The target is a DUF2267 domain-containing protein.

Target sequence: MPVPAEYQRASDQFYDYLVDARDTAGFWSTHVTYTMTQGVFQVFRRRLSTKDAIAFAHVLPICLRALFVSDWDVDEEKKPFASLEEMTEEVKLLRNDHNFSTKTAIRDVAKALRRHVDEEAFDNLLAQLPEGAMEFWQS

Starting nanobody, numbered sequentially along its chain: DVQLQASGGGSVQAGGSLRLSCVASQNISIFNILGWYRQVPGSQRERVALIFRGKTYYAGSVEGRFTISRDNAKNSIYLQMNNLKPEDSAVYYCRASGYTPYWGQGTQVTVSS

All structures and outcomes here are computed rather than measured.

## Mutant 1

Would F52->W be a step backward for this binder?

Prediction: Yes, modelled binding worsens. In the parent sequence, meaning the best design so far, F52 of CDR2 rests against target D123, M134 and Q138. With tryptophan, the binder cannot be placed reliably, which suggests that the larger ring fits poorly.

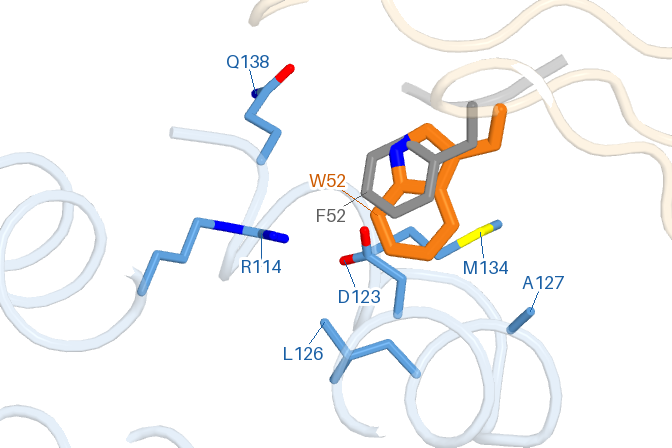
F52->W near target D123, M134 and Q138, with the old side chain gray, the new one orange and target residues blue. In every panel, a dashed line is a polar contact in that particular model; the text goes by what most predictions agree on, which may be fewer bonds.

## Mutant 2

How does I33->D/F52->Y/G98->I compare with the parent sequence?

Prediction: It probably underperforms by a wide margin. In the parent, I33 of CDR1 touches target M134 and E135, and the backbone of G98 in CDR3 hydrogen-bonds to target Q138. The mutant has no dependable bound structure. Aspartate might repel target E135, but any of the changes could be responsible.

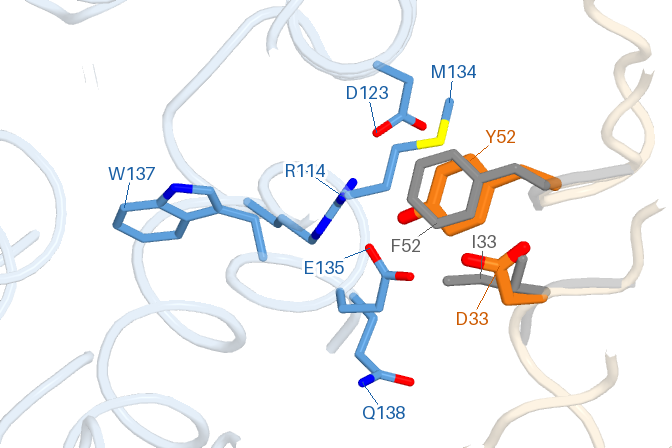
F52->Y and I33->D, overlaid on the parent's pose, near target D123, M134 and E135.

## Mutant 3

True or false: would I33->Y/R53->G/G98->T boost affinity?

Prediction: False; computed affinity falls sharply. The parent's R53, in CDR2, forms salt bridges with target E119 and D123, despite lying beside the target's positive R114. Glycine cannot make those bridges, and the binder's placement becomes uncertain, though added bulk at 33 and 98 may also contribute.

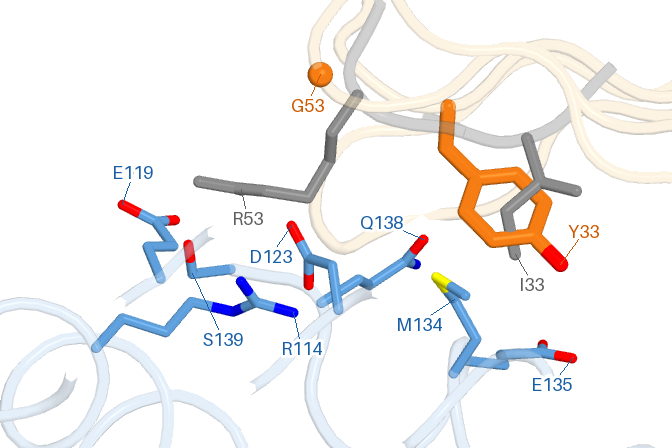
R53->G and I33->Y near target E119, D123, M134 and E135.

## Mutant 4

R53->Q/Y57->D/G98->L: good idea or bad idea for binding?

Prediction: Bad idea; predicted binding drops steeply. The parent's Y57, in CDR2, hydrogen-bonds to target N124 and lies against A127. No convincing complex emerges for the mutant. Removing a positive charge and adding a negative one plausibly suits this acidic surface poorly, but the effects cannot be separated.

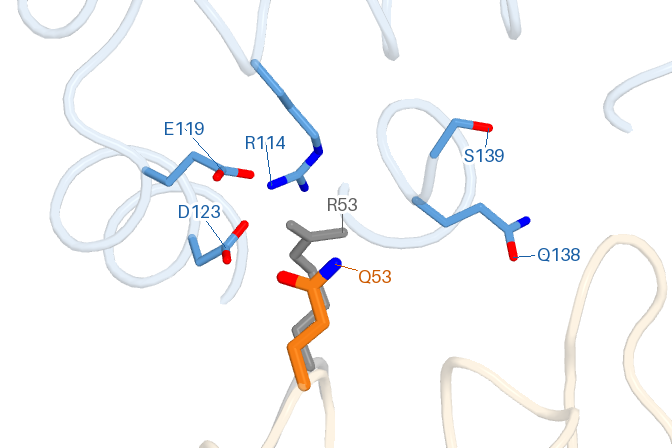
R53->Q, overlaid on the parent's pose, near target R114, E119 and D123.

## Mutant 5

The K55->R mutant and the parent sequence bind about equally: true or false?

Prediction: False; the mutant is expected to bind better. In CDR2, K55 forms a salt bridge with target E120. Arginine still touches E120 but bridges to target D123, perhaps because its broad charged tip reaches neighbouring acids more easily. R55 joins the parent sequence.

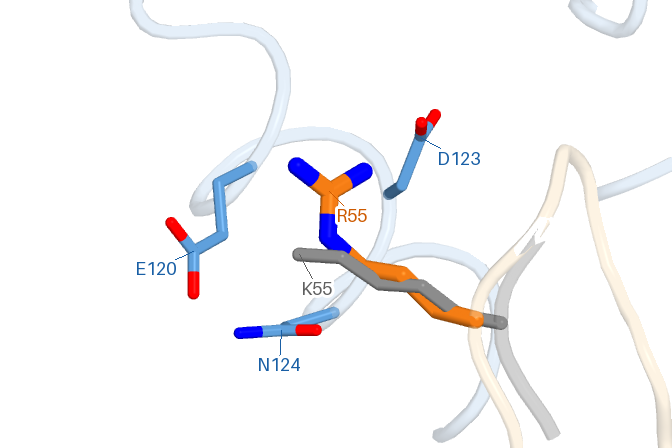
K55->R near target E120, D123 and N124.

## Mutant 6

What would you expect from F52->N?

Prediction: Expect much weaker binding. The parent's F52 now nestles against target D123, L126 and M134. Small, polar asparagine probably cannot replace a ring on this partly hydrophobic patch, and no reliable binding arrangement is found.

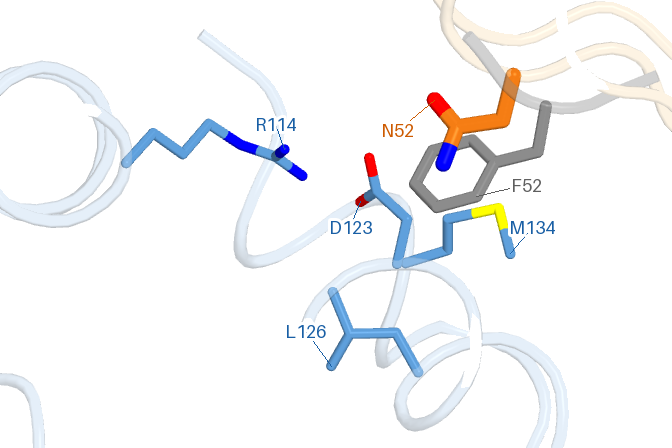
F52->N near target D123, L126 and M134.

## Mutant 7

Would R55->P set this binder back?

Prediction: Yes, modelled binding worsens greatly. Proline cannot make arginine's salt bridge to target D123, and its rigid backbone may distort CDR2. Without a trustworthy bound structure, either explanation remains an inference.

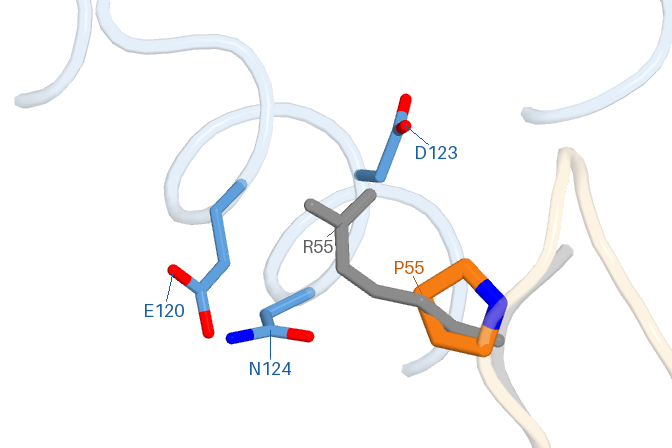
R55->P near target E120, D123 and N124.

## Mutant 8

How does R53->D/R55->N/R95->N fare against the parent sequence?

Prediction: It probably does far worse. In the parent, R53 and R55 engage the target's acidic E119–D123 stretch, while R95 of CDR3 pairs with target E131 and E135. The mutant finds no clear placement, plausibly because the changes together dismantle this charge matching.

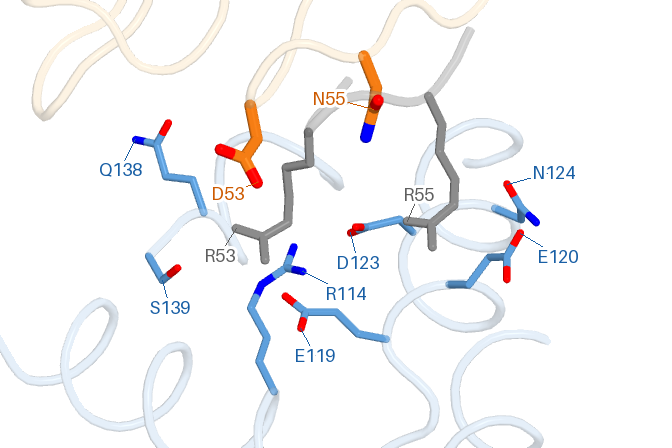
R53->D and R55->N near target E119, E120 and D123.

## Mutant 9

True or false: would R95->P raise affinity?

Prediction: False; predicted affinity goes far down. Proline has no charge to offer target E131 and E135, and it may also disturb the base of CDR3. The complex is too uncertain to distinguish these causes.

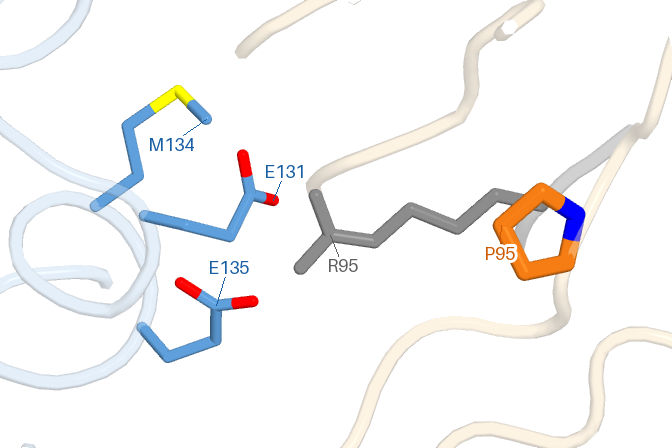
R95->P, overlaid on the parent's pose, near target E131, M134 and E135.

## Mutant 10

Is I33->V a good idea or a bad one?

Prediction: Neither, really; computed binding holds about steady. Valine, one carbon smaller, still meets target M134 and E135. Binder S97 gains a hydrogen bond to target E135, while N32 settles against target Q138 and binder Y99 loses touch with it. These shifts may offset one another. The parent keeps I33.

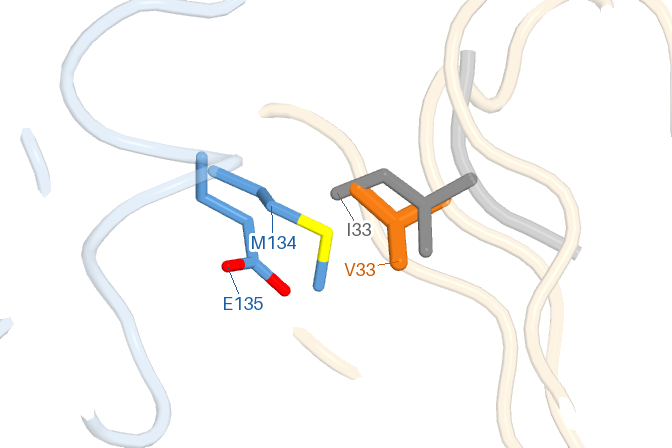
I33->V near target M134 and E135.

## Mutant 11

Y57->L leaves binding about equal to the parent's: true or false?

Prediction: False; the mutant is predicted to bind worse. Tyrosine lies against target N124 and A127 and hydrogen-bonds to N124. Leucine only grazes those residues and D123, suggesting that the ring's reach, its hydroxyl or both matter.

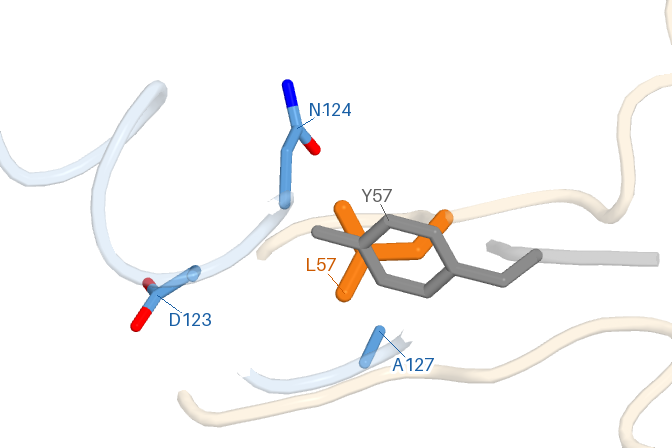
Y57->L near target D123, N124 and A127.

## Mutant 12

What would you expect if we applied F52->I?

Prediction: Expect far weaker binding. Isoleucine is hydrophobic, yet the binder no longer docks convincingly. The patch at target D123, L126 and M134 seems to favor phenylalanine's particular shape and size.

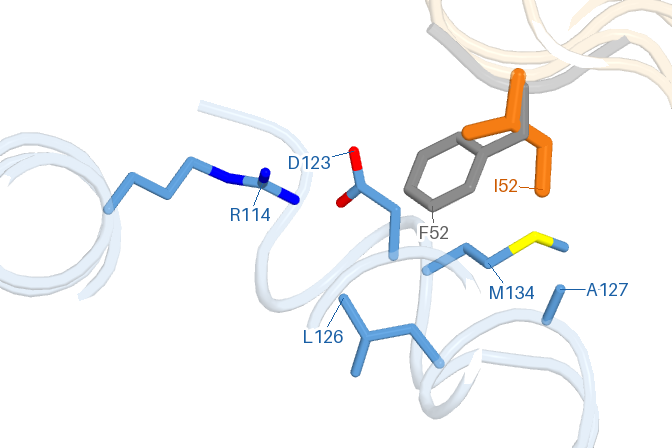
F52->I, overlaid on the parent's pose, near target D123, L126 and M134.

## Mutant 13

Would F52->A/R95->S/Y99->E be a step backward?

Prediction: Yes, modelled binding worsens. A52 reaches only target M134, and S95 loses the bridges to target E131 and E135. In CDR3, E99 forms a salt bridge with target R107, replacing tyrosine's hydrogen bond there and its contacts with L84 and Q138.

Target E131 also loses its bonds to framework Y37 and R47, pairing with binder R45 instead. The contacts do not settle why this combination suffers less than F52->N or F52->I alone.

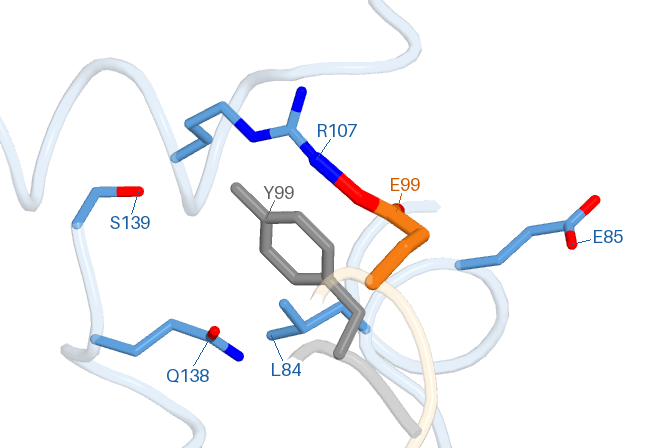
Y99->E near target L84, R107 and Q138.

## Mutant 14

How does N32->S/I33->V/T100->S measure up to the parent sequence?

Prediction: It probably outperforms the parent. In CDR1, S32 retains hydrogen bonding to target Q138, and V33 retains contact with target M134 and E135. Binder S97 again gains a hydrogen bond to target E135, while CDR3 position 100 makes no lasting contact before or after.

Since I33->V alone is about neutral, the gain appears to need at least one of the serines. All three changes enter the parent sequence.

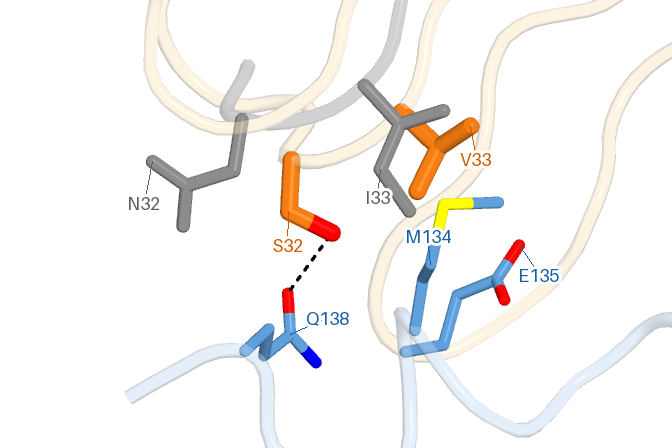
I33->V and N32->S near target M134, E135 and Q138.

## Mutant 15

True or false: would V33->I boost affinity?

Prediction: False; computed affinity drops sharply. Both side chains touch target M134 and E135, and binder F52 even gains contact with target Q138, so the contacts do not explain the loss. Set beside mutant 10, this suggests that valine's advantage depends on S32, S100 or both. V33 stays.

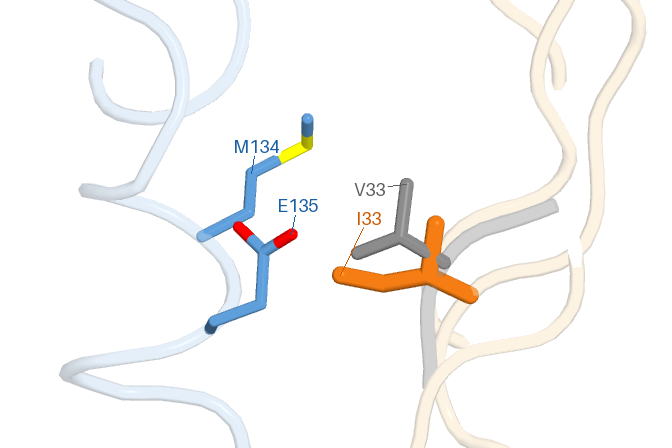
V33->I near target M134 and E135.

## What the target wants

The best design is mutant 14, carrying N32->S/I33->V/K55->R/T100->S. It is predicted to bind far better than the starting nanobody, with a confidently modelled interface.

Final sequence: DVQLQASGGGSVQAGGSLRLSCVASQNISIFSVLGWYRQVPGSQRERVALIFRGRTYYAGSVEGRFTISRDNAKNSIYLQMNNLKPEDSAVYYCRASGYSPYWGQGTQVTVSS

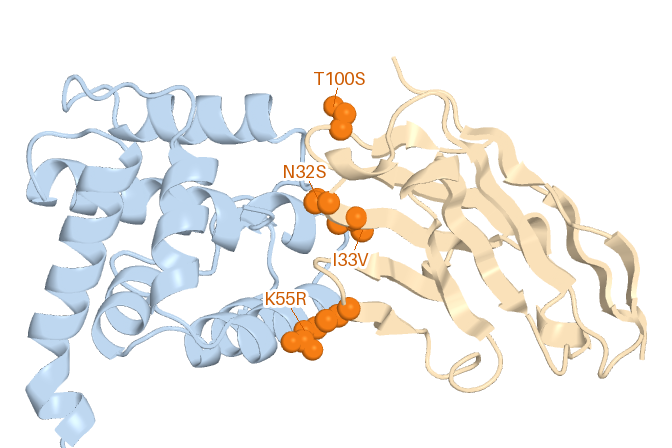
The final complex, with the target pale blue, the binder pale orange and side chains that differ from the start as orange spheres.

The predictions favor positive side chains facing the target's acids: binder R53 at E119 and D123, R55 at E120 or D123, and R95 at E131 and E135. In the final complex R55 bridges to target E120, so its advantage over lysine need not depend on switching partners. Framework Y37 and R47 also engage target E131, though neither is varied.

They also favor phenylalanine at binder position 52, against target L126 and M134, and tyrosine at 57, against target N124 and A127. Valine is preferred at 33 when S32 and S100 accompany it. Binder G98 offers target Q138 a backbone hydrogen bond, but its replacements appear only alongside other changes.

The predictions discourage replacing F52, trading Y57 for leucine, putting proline at 55 or 95, and combining changes that strip positive charge from the binding face.